# Varying an antibody against a TNase-like protein

The target is a TNase-like domain-containing protein from Alphaproteobacteria.

Target sequence: MGRGTCVIDGDTIIVEREHIRIANIDAPEIGHPKCDAERRLGLVAKRRLAALMASGEIEISRGDPVNGRKKDRYGRTLATIYVDGIDVGETLVGEELARPWRGRREPWCN

Starting antibody Fv: VH: QVQLVQSGAEVKKPGASVKVSCKAFGYNFTMGQMHWVRQAPGQGLEWVGWISPKSGKTNYAQKFQGRVTMTRDTSISTAYMELSRLRSDDTAVYYCARAGKTPLVFGIWGQGTMVTVSS VL: DIQMTQSPSSVSASVGDRVTIACRASESIYKLLNWYQQRPGKAPQLLIYAARRLQSGVPSRFSGSGSGTDFTLTINSLQPEDFATYYCQQYLDSTLTFGGGTKLEIK

Predicted complex (target, then binder):
């Protein structure tokens, strides 16, 4: 957990008490996984996101870039996260540690 | 075209310092990290560290902590690696390498700078 | 630090052969592994990232596989230009490590 920054899972962080949900991606669940494989992959995604967040200067672009929504149904801030200009959400998707969000959660288990 | 061009070969005596430059062309220098990797003659690749051109933040391999300093000048898109208190086993080719779209994946490498440390 | 072990350290093969090179991580790195080719006197060049994805311009005779701790690079139907040294490198965290290299020599 960095100073003022905490990675909760592969698509959720806390920055200075603000709960941020990374827009347009879906990472494997850690807390309520459908299978052990999902939980294990979720822990990798969390570790990878923490490493990305630590590797340079963080920039938060608040709001869902697709539809302009500011918060999700749980009150978390929707945002795109950049580190040294690199979109960490797209990085996780390219690494198969997250998937593009398509309006519903897709299964991580067989 | 994206490329990294490094300064020329150096010959140094033990105890001296060397500063190698790496000038970037064809991309936004402040996007991504610049890494330094060395290779002693006949040996494998050894990561030295990285610098964030945007912030100046650095991360050095523990072996080099206290002897290496990485800097950059964003106005001329150039990264630098300085290694001090040189020893003969620091003789190596020093490469800069750019993390591209995916951090820590080195798609672009400089041509290398030979540093020879001999008495 | 995550230690990367390559085997074999060298291999002799002929043009047309199939060669498999192994890389083992000291802890799970999932699929966050790169393969590089380095021809004599040249800088390394990226071949494969994310364990199995070919970098643009890399011939399809190269393939990568593995997840977790055990990874392989396979070269089908070796060509003269493939005689080089190959390195793996993990990128799970911010401290990078390379394997010791595998030198592929002409028999």

Every structure here, and every gain, loss or tie, is a computational estimate rather than a measurement.

## Heavy CDR2 and light CDR1

Round 1 makes heavy W50Y + S52K (numbering runs sequentially along each chain). Heavy W50 rests against target S55, and heavy S52 hydrogen-bonds to target D84. The pair scores level with the starting design, which remains the reference, our running best.

The tyrosine makes no lasting contact, the lysine bonds to the backbone of target A54, and heavy Q33 trades its bond to target S55 for packing. These gains and losses may cancel.

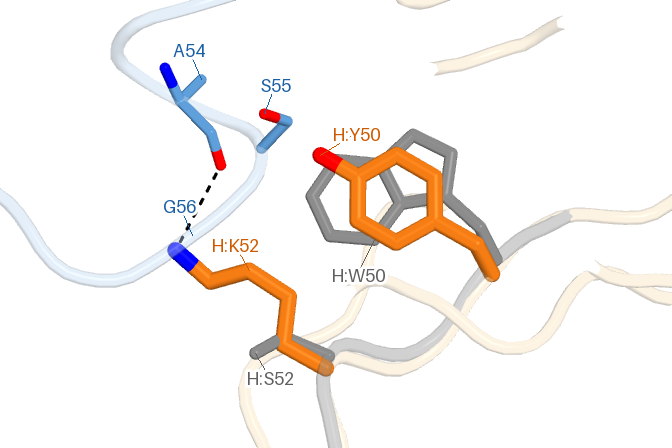
Heavy W50Y + S52K near target A54, S55 and G56, with old side chains gray, new ones orange and target residues blue. Here and below, any dashes link polar atoms that lie close in one sampled model; the text counts only contacts that most of the models share.

Round 2 tries light Y30I. The tyrosine lies against target L41 and L97 and bonds to the backbone of target E96. The mutation is expected to reduce affinity. Isoleucine reaches only target V44, and light R53 loses its salt bridge to target E96, so the branched side chain may suit this surface poorly.

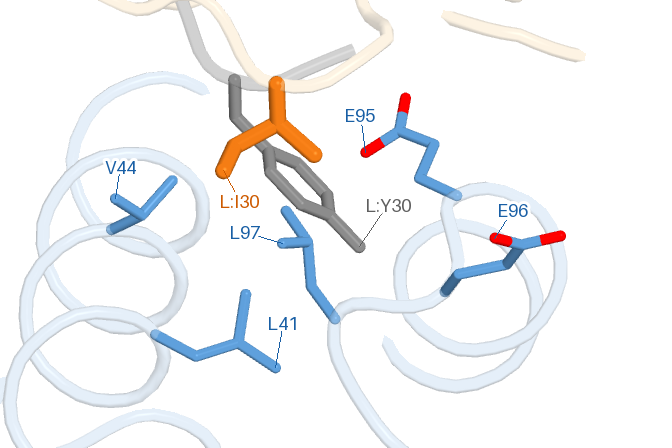
Light Y30I with target L41, V44, E96 and L97.

Round 3, heavy K54H, replaces a lysine that leans on target D84. The model sees no real difference. Histidine settles against target E57 instead, apparently an even exchange of acidic neighbors.

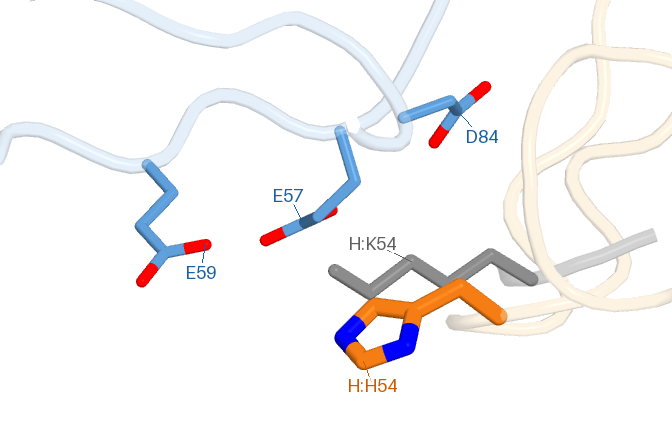
Heavy K54H with target E57, E59 and D84.

## Around target D84, T91 and E96

Round 4 combines heavy G32H + light R53I. The glycine shares a backbone-to-backbone hydrogen bond with target D84, while the arginine bonds to the backbone of target G94 and forms a salt bridge with target E96. This design is more likely to bind, by the model, and becomes the reference.

Neither new residue holds a steady contact. Heavy K101 takes over from heavy P103 against target I86, and heavy T102 bonds to target T91. Light Y30 shifts its bond from the backbone to the side chain of target E96, which loses its salt bridge with light R52. The benefit may come from this rearrangement, but neither mutation can be credited alone.

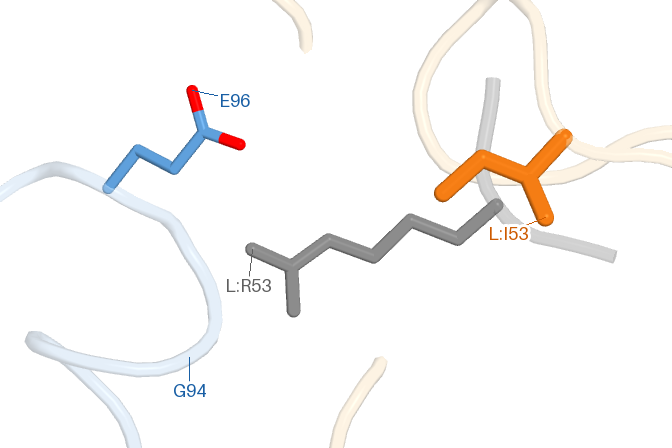
Light R53I with target G94 and E96.

Round 5 makes heavy S52Y + T102H, replacing small residues that hydrogen-bond to target D84 and T91, respectively. It scores far below the reference.

Both new residues keep those bonds and add packing, but heavy K57 lets go of target A54 and G56. The larger rings may displace their neighbors, though the contacts hardly explain so large a drop.

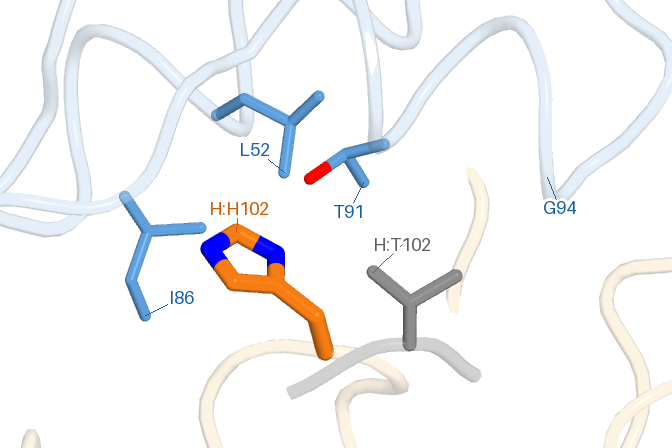
Heavy T102H with target L52, I86, T91 and G94.

## Light CDR3 and the CDR1 loops

Round 6 is light Y91D, at a residue whose backbone bonds to target R48. The change is computed to be strongly unfavorable. That bond survives, so the contacts offer no explanation. Possibly the ring supports the loop, or the new negative charge sits badly near target E95.

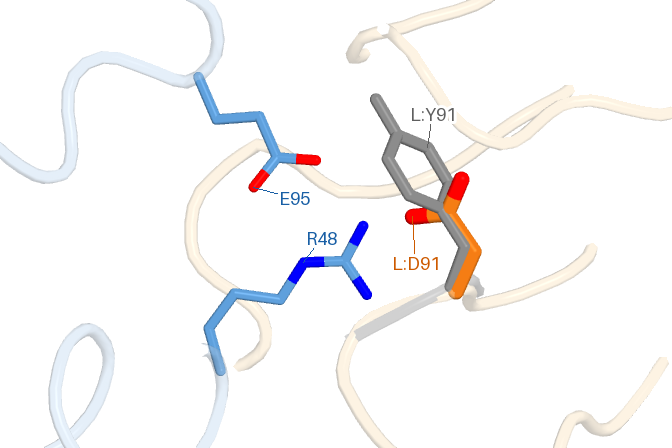
Light Y91D with target R48 and E95.

Round 7 makes heavy M31Q, where methionine only grazes target D84 and I86. The predicted effect is neutral. Glutamine finds no steady partner, suggesting that this side chain contributes little.

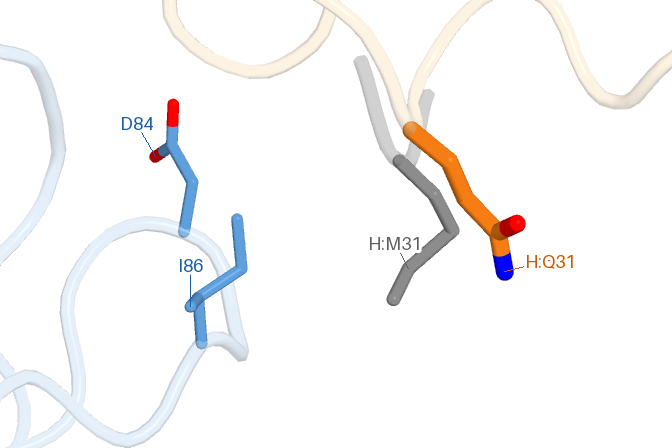
Heavy M31Q with target D84 and I86.

Round 8 tries light Y30S. In the current reference, the tyrosine touches target L41, E96 and L97 and hydrogen-bonds to that glutamate. The variant scores about even with the reference.

Serine just brushes target L41, V44 and L97, while heavy T102 loses its bond to target T91 and light L92 its packing against target R47. For all its contacts, the ring seems dispensable in this background.

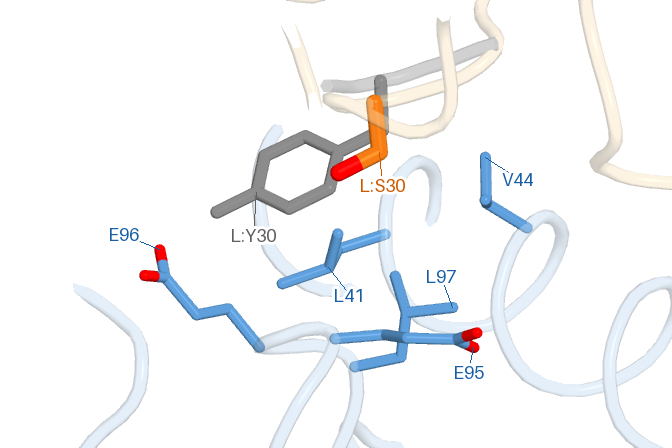
Light Y30S with target L41, V44, E96 and L97.

Round 9 pairs light Y30D + Y91F. The first tyrosine covers target L41, E96 and L97, and the second bonds through its backbone to target R48. Predicted affinity is essentially unchanged.

Aspartate lies against target L41 and V44, while phenylalanine keeps the backbone bond and meets target E95. Taken with round 6, this suggests that light position 91 needs its ring more than its hydroxyl, although the paired mutations could offset each other.

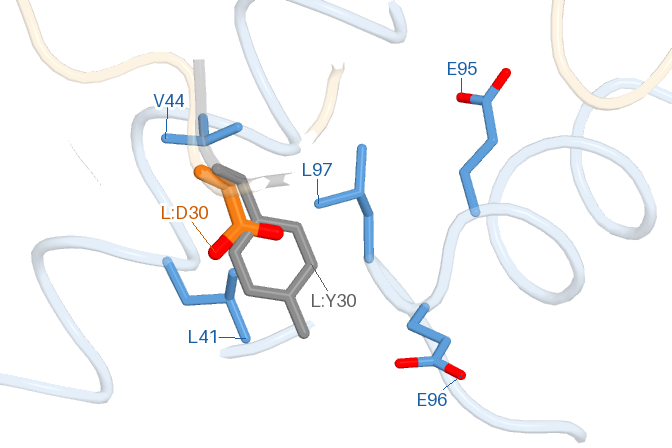
Light Y30D with target L41, V44, E96 and L97.

Round 10, light L32Y, enlarges a leucine nestled against target R48 and E95. It is expected to hurt badly.

Tyrosine keeps both partners, reaches target L97 and bonds to target E95. Elsewhere, however, heavy K101 leaves target I86, and the bonds from heavy T102 to target T91 and light Y30 to target E96 disappear. The ring may act as a wedge, gaining local contacts at the expense of the wider fit.

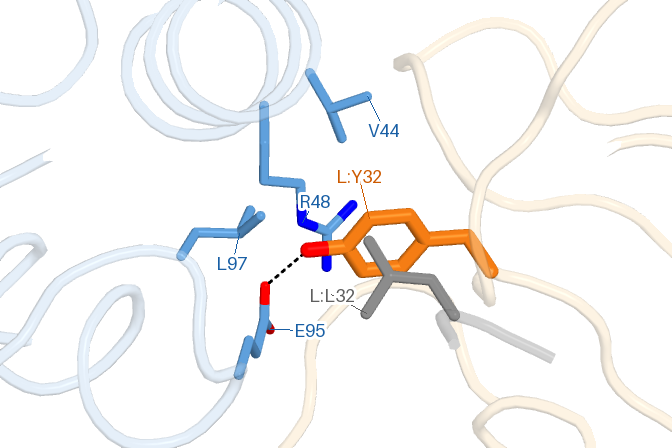
Light L32Y with target V44, R48, E95 and L97.

Round 11 makes light Y30N, again removing the ring from target L41, E96 and L97. The result is a computed tie, with asparagine touching only target L97. Small polar residues appear acceptable here. Isoleucine's poorer showing could reflect its shape or the earlier reference it was tested in.

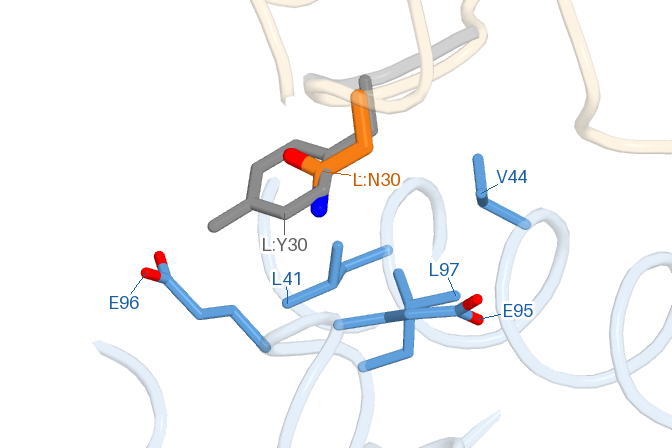
Light Y30N with target L41, V44, E96 and L97.

## Heavy CDR3

Round 12 is heavy L104G, at a leucine that only skims target R48. The mutation is expected to enhance affinity and is carried into the new reference.

Glycine has no steady contact itself. Next door, heavy P103 regains the backbone bond to target R48 and the packing against target L52 seen in the starting design, while heavy T102 loses its bond to target T91. Less bulk or a more flexible backbone probably lets the proline seat better.

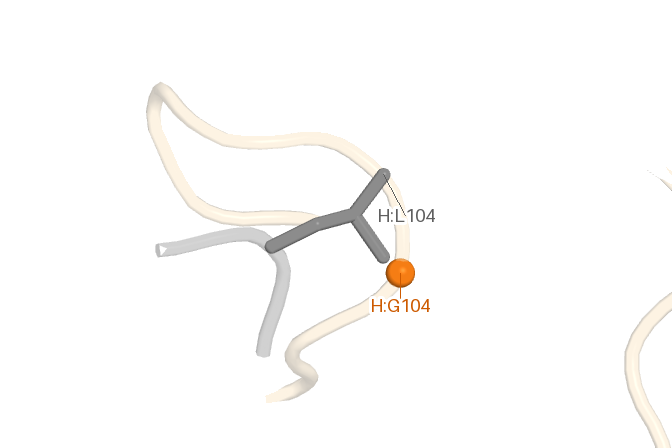
Heavy L104G, with no target residue close enough to draw.

Round 13 makes heavy K101T, where the lysine now has only a glancing contact with target I86. It scores on a par with the reference. Threonine does not engage the target, and there was probably little to lose.

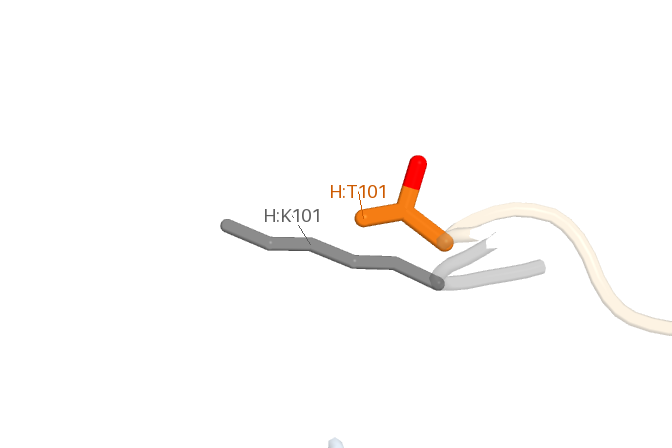
Heavy K101T, with no target residue near enough to show.

## Around target S55, E57 and D84

Round 14 combines heavy W50S + S55H. The tryptophan rests on target S55, and the serine sits at the fringe of target G56, E57 and D84. Together the mutations are computed to be neutral.

Heavy position 50 loses contact and heavy K54 leaves target D84. In possible compensation, the histidine meets target E57 and heavy Q33 gains bonds to target S55 and D84.

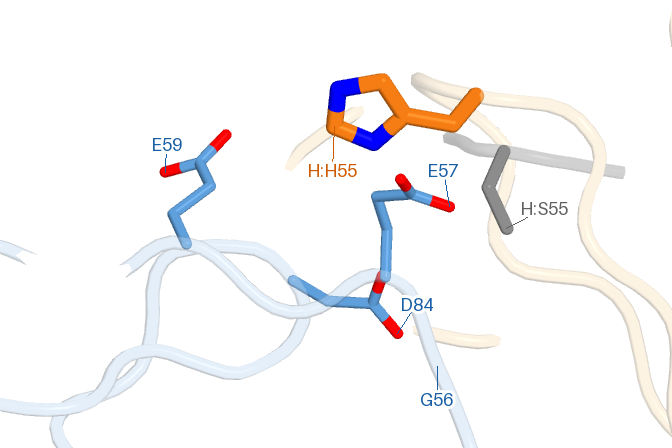
Heavy S55H with target G56, E57, E59 and D84.

Round 15 makes heavy Q33S + light I53R, the latter restoring the original arginine. The glutamine bonds to the backbone of target S55, and the isoleucine has no stable partner. The pair scores above the reference and replaces it.

The new serine bonds to target D84 through both backbone and side chain. Heavy S52 switches from target D84 to E57, and heavy W50 adds a bond to the backbone of target A54 and packing against target G56. Heavy K54 and K57 give up packing on target D84 and G56, respectively. Since the arginine makes no steady contact, the serine is the likelier cause, but no variant isolates it.

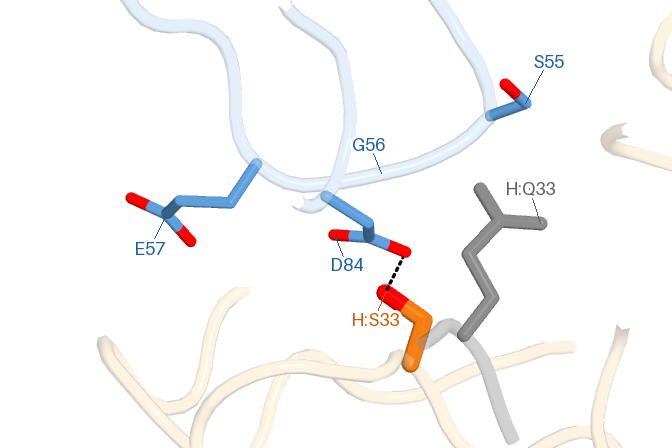
Heavy Q33S with target S55, G56, E57 and D84.

Round 16 tries heavy S33I + P103I. The serine holds target D84, while the proline sits against target L52 and I86 and bonds through its backbone to target R48. By the model, this design is much less likely to bind.

Heavy I33 loses the bonds to target D84, and heavy I103 swaps target I86 for S55. Heavy W50 and S52 also lose their newly gained contacts. Removing the hydroxyl and loosening the proline's bend are both plausible costs.

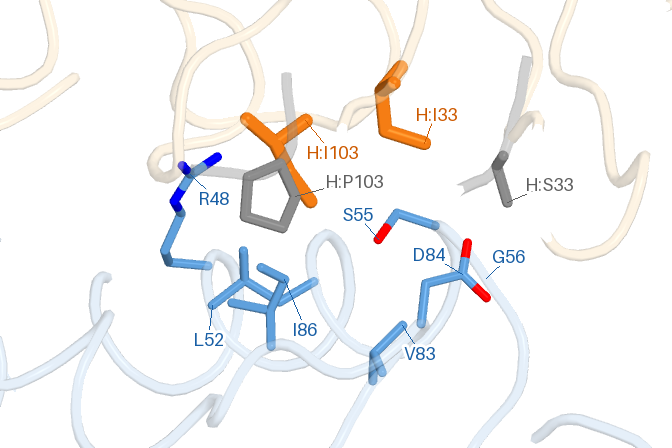
Heavy S33I + P103I with target R48, L52, S55, D84 and I86.

## Light CDR3 at target R47

Round 17, light L92D, puts an acid where leucine lies along target R47 and R48. It is expected to reduce affinity sharply.

Aspartate forms a salt bridge with target R47, but light D93 loses its own, and the packing against target R48 goes. The new charge seems merely to compete with its neighbor while giving up nonpolar contact with an arginine's long side chain.

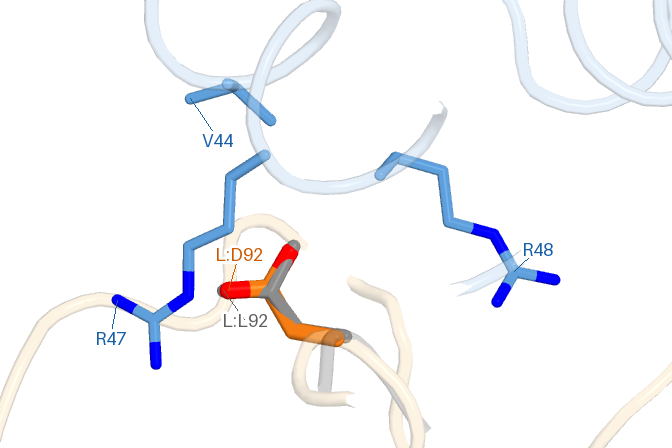
Light L92D with target V44, R47 and R48.

## Heavy CDR2 along target A54 to E57

Round 18 makes heavy W50V + S52K. The tryptophan now spans target A54, S55 and G56 and bonds to the alanine's backbone, while the serine bonds to target E57. The pair is computed to be highly unfavorable.

Valine makes no steady contact, lysine leans on target S55, and heavy S33 and S55 lose their bonds to target D84 and E57, respectively. Light R53 does regain its salt bridge with target E96. Similar mutations were neutral in round 1, so these positions may matter more since round 15, although valine also differs from the tyrosine used then.

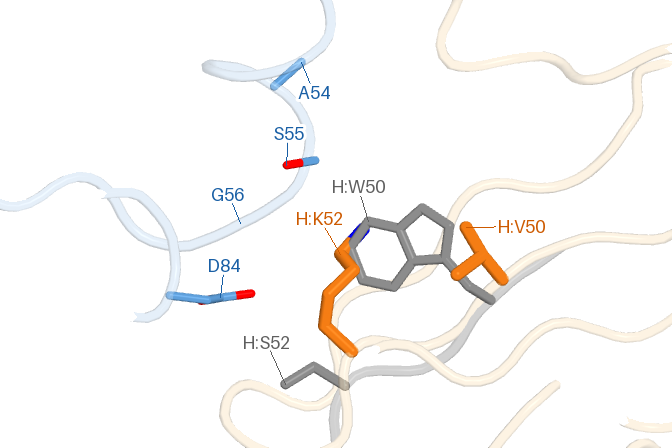
Heavy W50V + S52K with target A54, S55, G56 and D84.

## The whole interface

The best design comes from round 15. It carries heavy G32H + Q33S + L104G and scores far above the start, with a confidently predicted interface.

Final sequence: VH: QVQLVQSGAEVKKPGASVKVSCKAFGYNFTMHSMHWVRQAPGQGLEWVGWISPKSGKTNYAQKFQGRVTMTRDTSISTAYMELSRLRSDDTAVYYCARAGKTPGVFGIWGQGTMVTVSS VL: DIQMTQSPSSVSASVGDRVTIACRASESIYKLLNWYQQRPGKAPQLLIYAARRLQSGVPSRFSGSGSGTDFTLTINSLQPEDFATYYCQQYLDSTLTFGGGTKLEIK

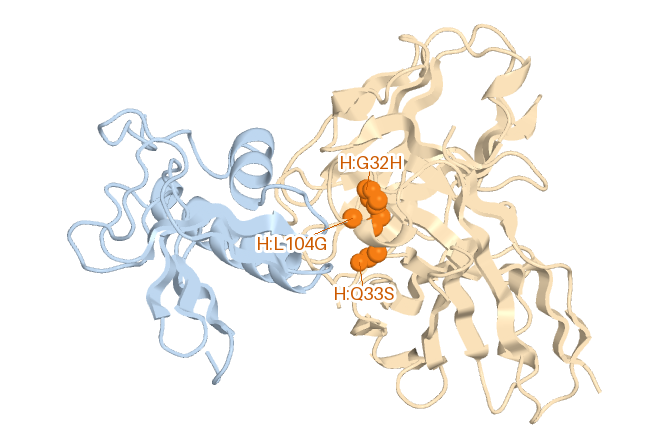
The final complex, with the target pale blue, the antibody pale orange and the side chains that differ from the start as orange spheres.

On the heavy chain, the predictions favor small hydrogen-bonding residues facing the target's acidic loops: heavy S33 at target D84, and heavy S52 at target E57. Heavy W50 covers target A54 to G56, and heavy P103 meets target R48, L52 and I86, helped by glycine at heavy 104. Of these, only the glycine was tested alone. Heavy H32 also arrived in a pair and has no steady contact.

On the light chain, they favor leucines at 32 and 92 and an aromatic ring at 91, all around target R48. Light E27 and D93 pair with target R47, and light K31 with target E96, though none was varied. Light 30 accepts tyrosine or a small polar residue.

The predictions argue against isoleucine at light 30, tyrosine at light 32, aspartate at light 91 or 92, and combinations that disturb the hydrogen bonds around heavy S33. On this target, they favor side chains that let neighboring loops settle over those that simply add contacts of their own.